# A nanobody against Vibrio ribosome modulation factor

An arginine projects from a helix of Vibrio ribosome modulation factor, right beside a tryptophan. Its charged tip can form hydrogen bonds and salt bridges, while its long stem offers a surface to lean against. It belongs to the site approached here by a nanobody of 122 residues.

The target sequence: MNVDASANYNRLIYPLPTNEEAYSALSLFIERLEDLTMKRQKRDRLERAQSQGYKAGLNGRSSDTCPYQQTDAKSQWLGGWRDAKGDMESGLYK

The starting nanobody: QVQLVESGGGLVQAGASLRLSCAASGSISSSNIILMGWYRQAPGKQRELVAAIDSGTGDTNYADSVKGRFTISRDRAKNMVYLQMNSLKPEDTAVYYCNFDYKLDGEAKFSWGQGTQVTVSS

In silico complex, binder last:
């Protein structure tokens, strides 16, 4: 007896998906997981850029020390740098 | 001292378009402007980046929520930055601020505008 005996029972009441349907569903699920992983990795990179910019601002470094050339990370670093300058002027440190 | 003035905000229906403009006043060379951008803040929410443009290269960055709908551009000769906002949604309702990162007398500086209200009704 193989595992397919259980699948055949389910076809009589609630039909099981075909192998092509199961493969298609798995492929979409894998694609979804890969997309979520890439989005998380980008988010983490941008959060690090902002945090590094904030620290540079607190340490009195010029915004010219921004190490990023890509505009997404650069804008986040500069945003953090500006926030630090504002917090120091107001007496609030993060 | 560089001051920024936003304009072009208003009240519009969902699906409409608006174009925001931001002009730098004061003595500044376009070669000293590093980054220009638009931020927004809705009531009760944190300020968020909407779009940024590198003044020298023209490379852009957009928040995911506005990609495909908003376009940032600049006019280097006039030290202006623009935000074309298409297919506006009620979620876009906020005060929009422009920001320049620049150098003045060899020192890195930045300026914020006072903001322009954008209200999108459903």
């Amino acid at each position: 007896m193989n595992v397919d005996a259980s699948a055949n029972y389910n076809r009589l009441i609630y039909p099981l998906p075909t192998n092509e349907e199961a493969y298609s569903a798995l492929s979409l699920f894998i694609e979804r997981l890969e997309d979520l992983t890439m989005k998380r990795q980008k988010r983490d990179r941008l959060e690090r850029a902002q945090s590094q910019g904030y620290k540079a601002g607190l340490n009195g470094r010029s915004s010219d020390t921004c190490p990023y050339q890509q505009t997404d990370a650069k804008s986040q670093w500069l945003g953090g740098w500006r926030d630090a300058k504002g917090d120091m002027e107001s007496g609030l440190y993060k | 001292q560089v001051q920024l003035v936003e304009s072009g905000g208003g009240l519009v229906q969902a699906g409409a378009s608006l174009r925001l403009s931001c002009a730098a006043s004061g003595s500044i060379s376009s070669s000293n402007i590093i980054l220009m951008g638009w931020y927004r803040q809705a009531p009760g929410k944190q300020r968020e980046l909407v779009a940024a443009i590198d003044s020298g290269t023209g490379d852009t960055n957009y928040a995911d929520s506005v990609k495909g709908r908003f376009t940032i551009s600049r006019d280097r000769a006039k030290n202006m930055v623009y935000l074309q906002m298409n297919s506006l949604k009620p979620e876009d309702t906020a005060v929009y601020y422009c920001n320049f990162d620049y150098k003045l007398d060899g020192e890195a500086k930045f300026s914020w505008g006072q903001g322009t209200q954008v209200t999108v009704s459903s």

All structures and outcomes described here come from computation, and none has been measured. Residues are numbered sequentially along each chain, without an antibody numbering scheme.

The target's helices supply Thr71, Asp72, Lys74, Ser75, Leu78, Trp81, Arg82 and Lys85, and a loop adds Ser62, Ser63 and Asp64. Each mutant is built on the current lead, the best design so far, and is compared with it.

## Arg82 and the helical face

What happens if binder asparagine 99, in CDR3, is changed to glutamine? The asparagine lies against target Arg82 and hydrogen-bonds to it. This mutant ranks better and becomes the current lead. Gln99 makes the same kinds of contact, so the gain has no obvious source, though the extra methylene may let the amide meet the arginine more comfortably.

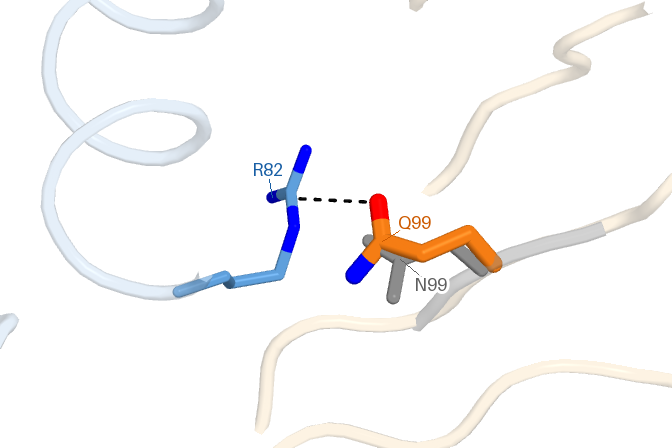
Asparagine 99 to glutamine beside target Arg82, with the old side chain in gray, the new one in orange and the target's residues in blue. In every panel, a dashed line is a polar contact in that particular model; the description keeps to bonds found in a majority of the models.

How about asparagine 61 to threonine, in CDR2? Binder Asn61 rests against target Thr71 and Asp72 and forms a hydrogen bond with Ser75. The substitution is predicted to stabilize the complex, and it is carried forward. Thr61 keeps its contact with Thr71 and Asp72 but gives up the hydrogen bond, and elsewhere binder Asp101 no longer lies snugly against Arg82, although their salt bridge remains. These losses do not explain a gain. Perhaps a compact, branched side chain simply fits this spot better.

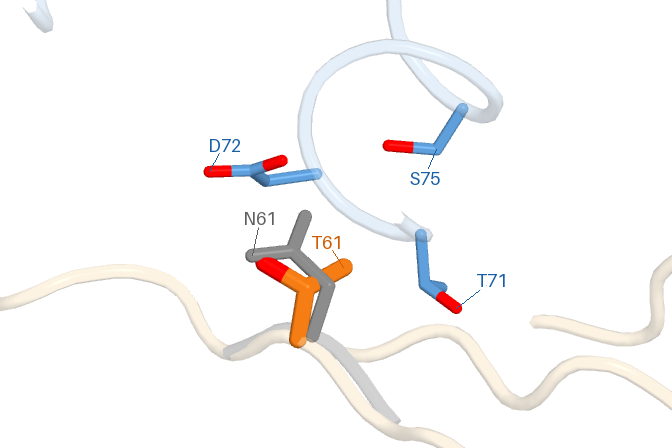
Asparagine 61 to threonine, with target Thr71, Asp72 and Ser75.

What comes of combining aspartate 54 to leucine, aspartate 59 to glutamate and phenylalanine 110 to tryptophan? In CDR2, Asp54 forms a salt bridge with target Lys74, and Asp59 has a backbone hydrogen bond to Thr71. In CDR3, Phe110 lies across target Trp81, Arg82 and Lys85. The mutant ranks far worse and is set aside. The nanobody shifts on the target, with Leu54 against Thr71 and Lys74, Glu59 adding hydrogen bonds to Thr71, and Trp110 meeting the same residues as the phenylalanine did. Losing the salt bridge is a plausible cause, but the substitutions cannot be judged separately.

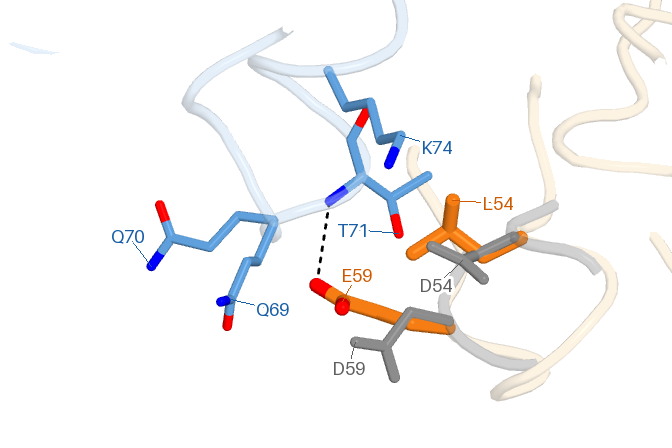
Aspartate 59 to glutamate and aspartate 54 to leucine, with target Gln69, Gln70, Thr71 and Lys74.

## Around the Ser62 to Asp64 loop

Where does the design stand after isoleucine 34 to leucine, leucine 35 to methionine and alanine 108 to glycine? In CDR1, Ile34 only grazes target Ser63, Asp64 and Lys74, while Leu35 sits against Ser75 and Leu78. Ala108, in CDR3, contacts Ser63 and Trp81. The result is a better predicted binder, and all three substitutions enter the current lead.

Leu34 now settles against Ser63 and Asp64 of the target, and Met35 stretches along Thr71, Lys74 and Leu78. Gly108 just brushes Ser62, Ser63 and Trp81, and binder Asp59 loses its backbone hydrogen bond. A closer fit of CDR1 may be responsible, though no single substitution can take the credit.

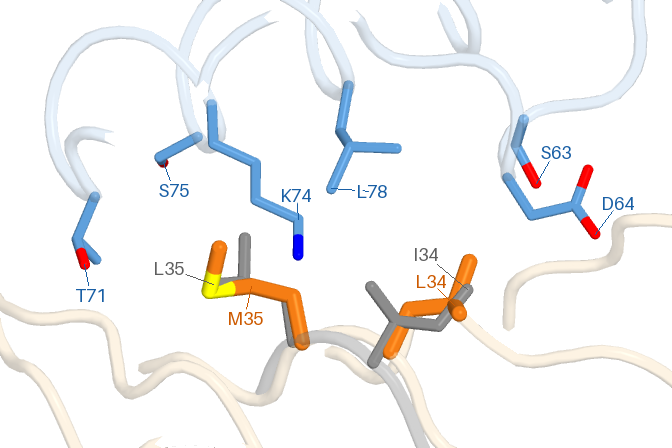
Leucine 35 to methionine and isoleucine 34 to leucine, with target Ser63, Asp64, Thr71, Lys74, Ser75 and Leu78.

What does glycine 108 to valine do on its own? The glycine makes only faint contact with target Ser62, Ser63 and Trp81. This change is predicted to destabilize the complex greatly, so the glycine stays. Val108 merely skims Ser63, Asp64 and Trp81, while binder Leu34 loses its hold on target Asp64 and Met35 draws away from Thr71 and Lys74. Alanine was accommodated here earlier, so the larger, branched valine probably disturbs the seating of the neighbouring CDR1.

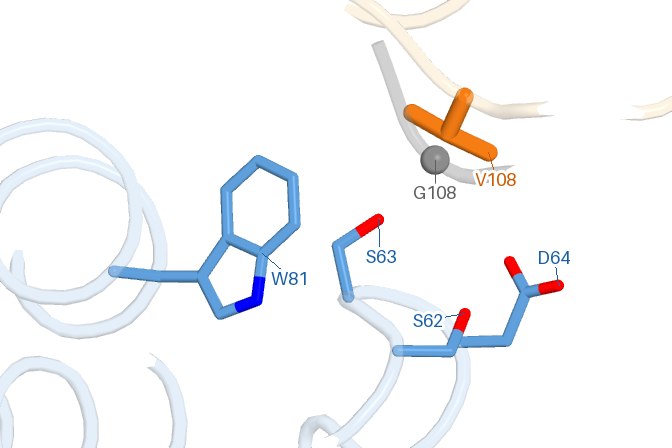
Glycine 108 to valine, with target Ser62, Ser63, Asp64 and Trp81.

Suppose leucine 34 to methionine comes with aspartate 59 to asparagine and phenylalanine 110 to leucine: what follows? Leu34 leans on target Ser63 and Asp64, Asp59 now hardly reaches Thr71, and Phe110 covers Trp81, Arg82 and Lys85. This mutant is a much poorer predicted binder and is dropped. It cannot be placed reliably on the target, so there are no new contacts to read. Removing the aromatic ring may matter, but the other two substitutions could contribute.

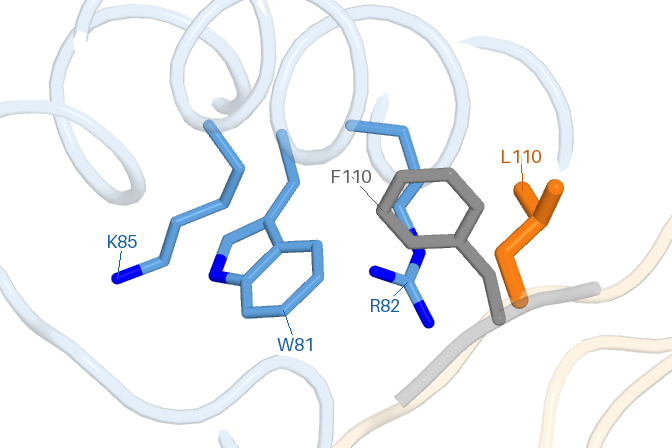
Phenylalanine 110 to leucine, with target Trp81, Arg82 and Lys85.

## CDR3 and its partners

What if the only change is phenylalanine 110 to asparagine? The ring being replaced spans target Trp81, Arg82 and Lys85. The mutant ranks far below the current lead, and no dependable binding position emerges. A tryptophan and the stems of two basic residues make a good bed for an aromatic ring, and a small polar amide probably cannot cover it.

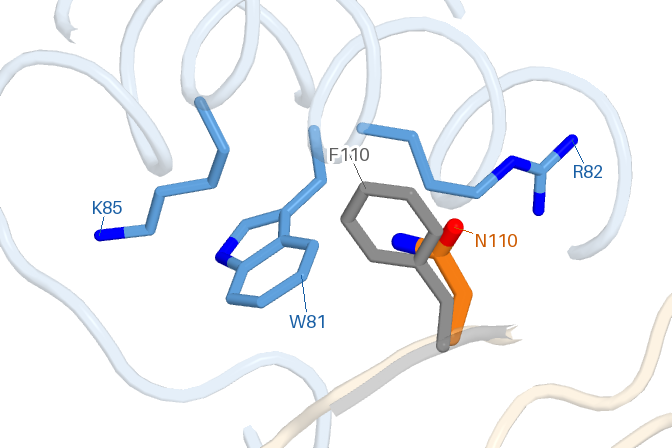
Phenylalanine 110 to asparagine, laid onto the earlier design's pose, with target Trp81, Arg82 and Lys85.

How does lysine 103 to threonine fare? Binder Lys103 lies along target Asp64 and forms a salt bridge with it. A large destabilization of the complex is predicted, and the nanobody's placement becomes uncertain. Threonine is short and neutral, so it presumably offers the aspartate neither the reach nor the charge of lysine.

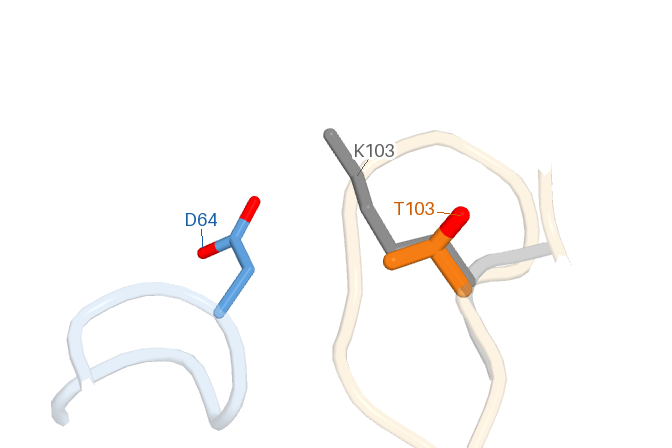
Lysine 103 to threonine, laid onto the earlier design's pose, with target Asp64.

What is the effect of aspartate 101 to glutamate? Binder Asp101 touches target Leu78 and makes a salt bridge with Arg82. The mutant ranks far worse, with no trustworthy arrangement of the two proteins. Since the charge is unchanged, geometry is the likely reason: an extra methylene may carry the carboxylate beyond the spot where it pairs well with the arginine.

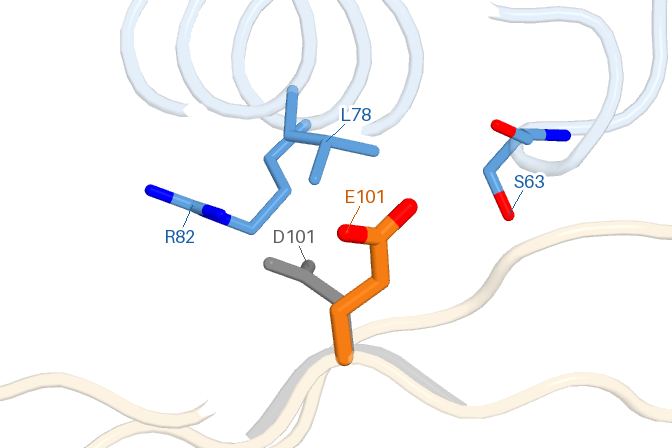
Aspartate 101 to glutamate, laid onto the earlier design's pose, with target Ser63, Leu78 and Arg82.

And methionine 35 to arginine, together with aspartate 59 to serine and aspartate 101 to isoleucine? Met35 runs along target Thr71, Lys74 and Leu78, Asp59 is at the fringe of Thr71, and Asp101 meets Leu78 and pairs with Arg82. The combination gives a far poorer predicted binder whose position is unresolved. Arg35 would bring positive charge near Lys74, and Ile101 cannot form a salt bridge. Either could be costly, and the serine's share is unknown.

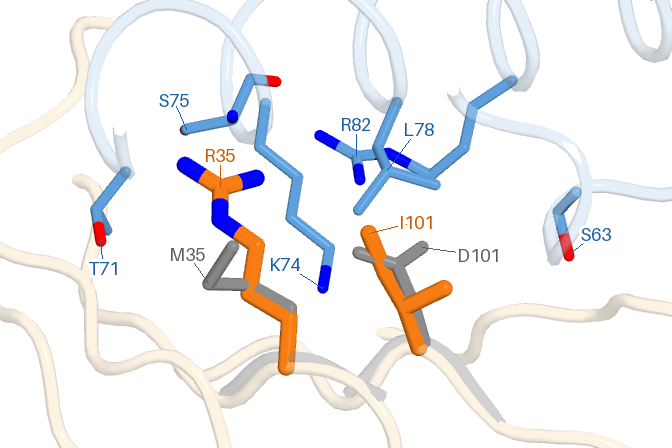
Methionine 35 to arginine and aspartate 101 to isoleucine, laid onto the earlier design's pose, with target Ser63, Thr71, Lys74, Ser75, Leu78 and Arg82.

## CDR2 and the patch around Thr71

What results from leucine 34 to phenylalanine, aspartate 59 to glutamate and threonine 60 to valine? Leu34 contacts target Ser63 and Asp64, while Asp59 and Thr60 only brush Thr71. Together they are predicted to destabilize the complex severely. The nanobody moves, bringing Phe34 against target Arg48 and leaving Glu59 and Val60 in slight contact with Gln70 and Gln69, respectively. The ring may be too bulky for the place that leucine occupies, although this mutant does not isolate it.

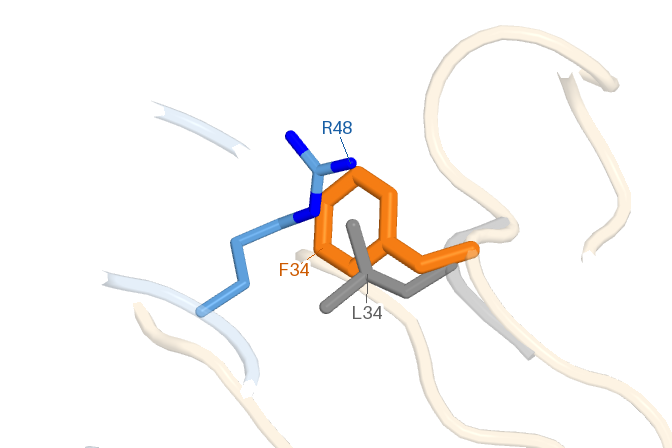
Leucine 34 to phenylalanine, with the old binder laid onto the new pose, beside target Arg48.

Now take aspartate 54 to tyrosine, aspartate 59 to serine and glutamine 99 to aspartate: how do they compare? Asp54 pairs with target Lys74, Asp59 scarcely meets Thr71, and Gln99 hydrogen-bonds to Arg82 while lying against it. The current lead stays, as this mutant ranks far worse and finds no convincing position. An aspartate near Arg82 might look attractive, but it would also add negative charge close to binder Asp101. The loss of the Lys74 salt bridge is another possible cause.

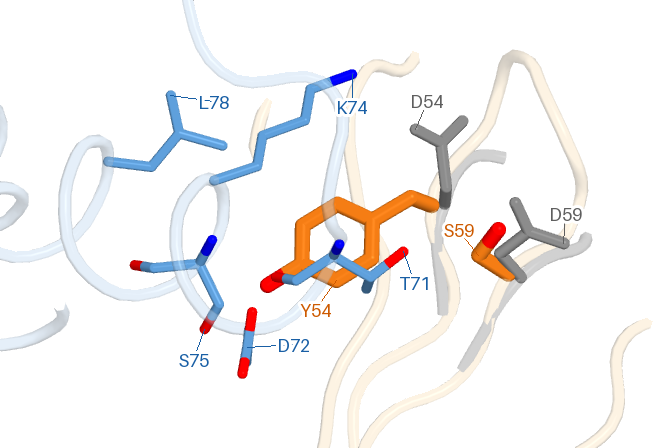
Aspartate 54 to tyrosine and aspartate 59 to serine, laid onto the earlier design's pose, with target Thr71, Asp72, Lys74, Ser75 and Leu78.

What about leucine 34 to glutamine, alanine 52 to leucine and threonine 61 back to asparagine? Leu34 rests on target Ser63 and Asp64, Ala52 lightly touches Thr71 and Ser75, and Thr61 sits against Thr71 and Asp72. This is a much poorer predicted binder, and how it would dock is unclear. Asn61 reverses an earlier gain, but it was compatible with docking in the starting design. That suggests a role for the more polar residue at 34, the bulkier one at 52, or both.

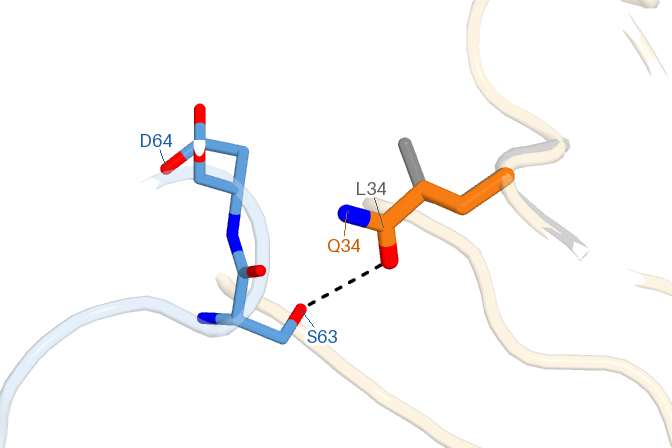
Leucine 34 to glutamine, with target Ser63 and Asp64.

## The loop and the neighbouring helix

What does the complex make of glycine 108 to arginine? Gly108 lies just within reach of target Ser62, Ser63 and Trp81. The substitution is predicted to be strongly destabilizing, and no reliable docking remains. Target Asp64 is nearby, but any attraction to it evidently does not compensate. As with valine, the likeliest problem is a lack of room.

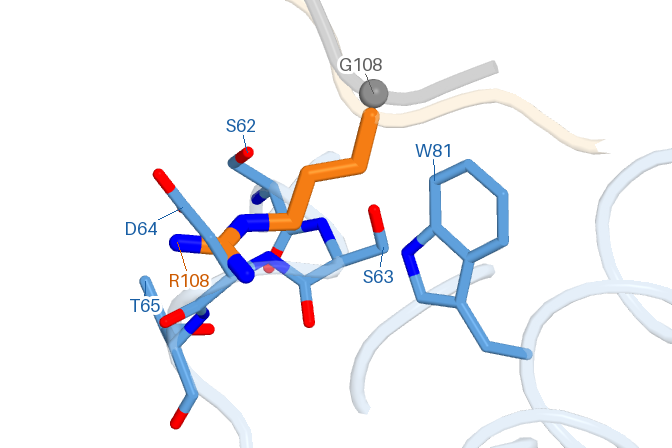
Glycine 108 to arginine, laid onto the earlier design's pose, with target Ser62, Ser63, Asp64, Thr65 and Trp81.

How does lysine 103 to leucine turn out? The lysine offers target Asp64 both close contact and an opposite charge. The mutant ranks far worse and has no well-defined place on the target. Leucine supplies more hydrocarbon than threonine did, yet neither can form the salt bridge, which suggests that the charged tip matters.

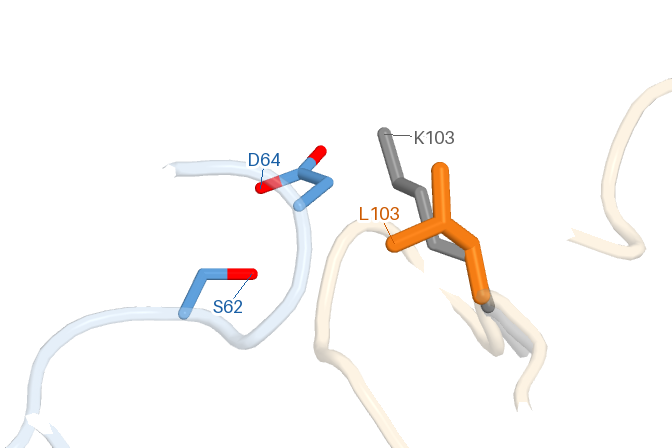
Lysine 103 to leucine, laid onto the earlier design's pose, with target Ser62 and Asp64.

What happens with methionine 35 to glutamine? Met35 lies along target Thr71, Lys74 and Leu78. The outcome is a far poorer predicted binder, again without a dependable position. The two side chains are similar in length, so polarity is the probable difference. An amide is ill suited to lying against a leucine and the stem of a lysine.

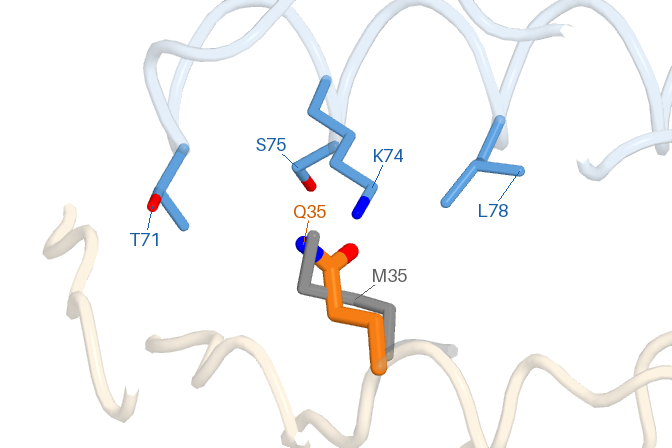
Methionine 35 to glutamine, laid onto the earlier design's pose, with target Thr71, Lys74, Ser75 and Leu78.

## What the target asks of a binder

The best design overall carries isoleucine 34 to leucine, leucine 35 to methionine, asparagine 61 to threonine, asparagine 99 to glutamine and alanine 108 to glycine. It ranks far better than the starting nanobody, and its interface is predicted with moderate confidence.

Its sequence: QVQLVESGGGLVQAGASLRLSCAASGSISSSNILMMGWYRQAPGKQRELVAAIDSGTGDTTYADSVKGRFTISRDRAKNMVYLQMNSLKPEDTAVYYCQFDYKLDGEGKFSWGQGTQVTVSS

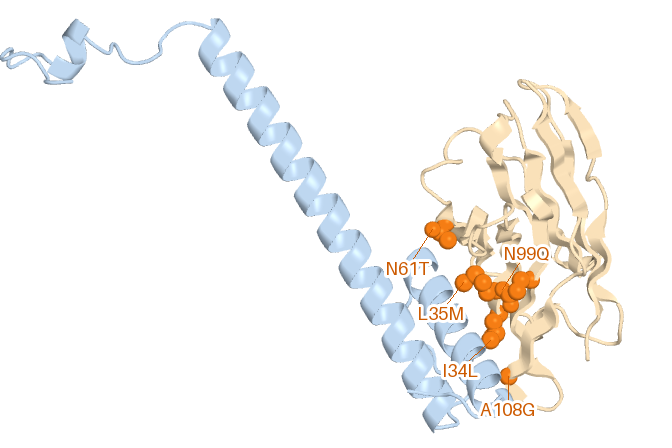
The whole final complex, with the target in pale blue, the binder in pale orange and the side chains that differ from the start as orange spheres.

The predictions favor surrounding target Arg82 with glutamine at binder position 99, the short acid aspartate at 101 and phenylalanine at 110, whose ring also covers Trp81 and Lys85. Framework Tyr39 adds a hydrogen bond to the arginine, though it was never varied. They also favor opposite charges, with binder Lys103 facing target Asp64 and, on weaker evidence from combined substitutions, binder Asp54 facing target Lys74.

Elsewhere the predictions prefer a close fit: flexible, nonpolar methionine at 35 along Thr71, Lys74 and Leu78, compact threonine at 61 beside Thr71 and Asp72, and, less certainly, leucine at 34 against the loop. They argue against anything as large as valine at 108, a polar amide at 35 or 110, a neutral residue at 103 and a longer acid at 101.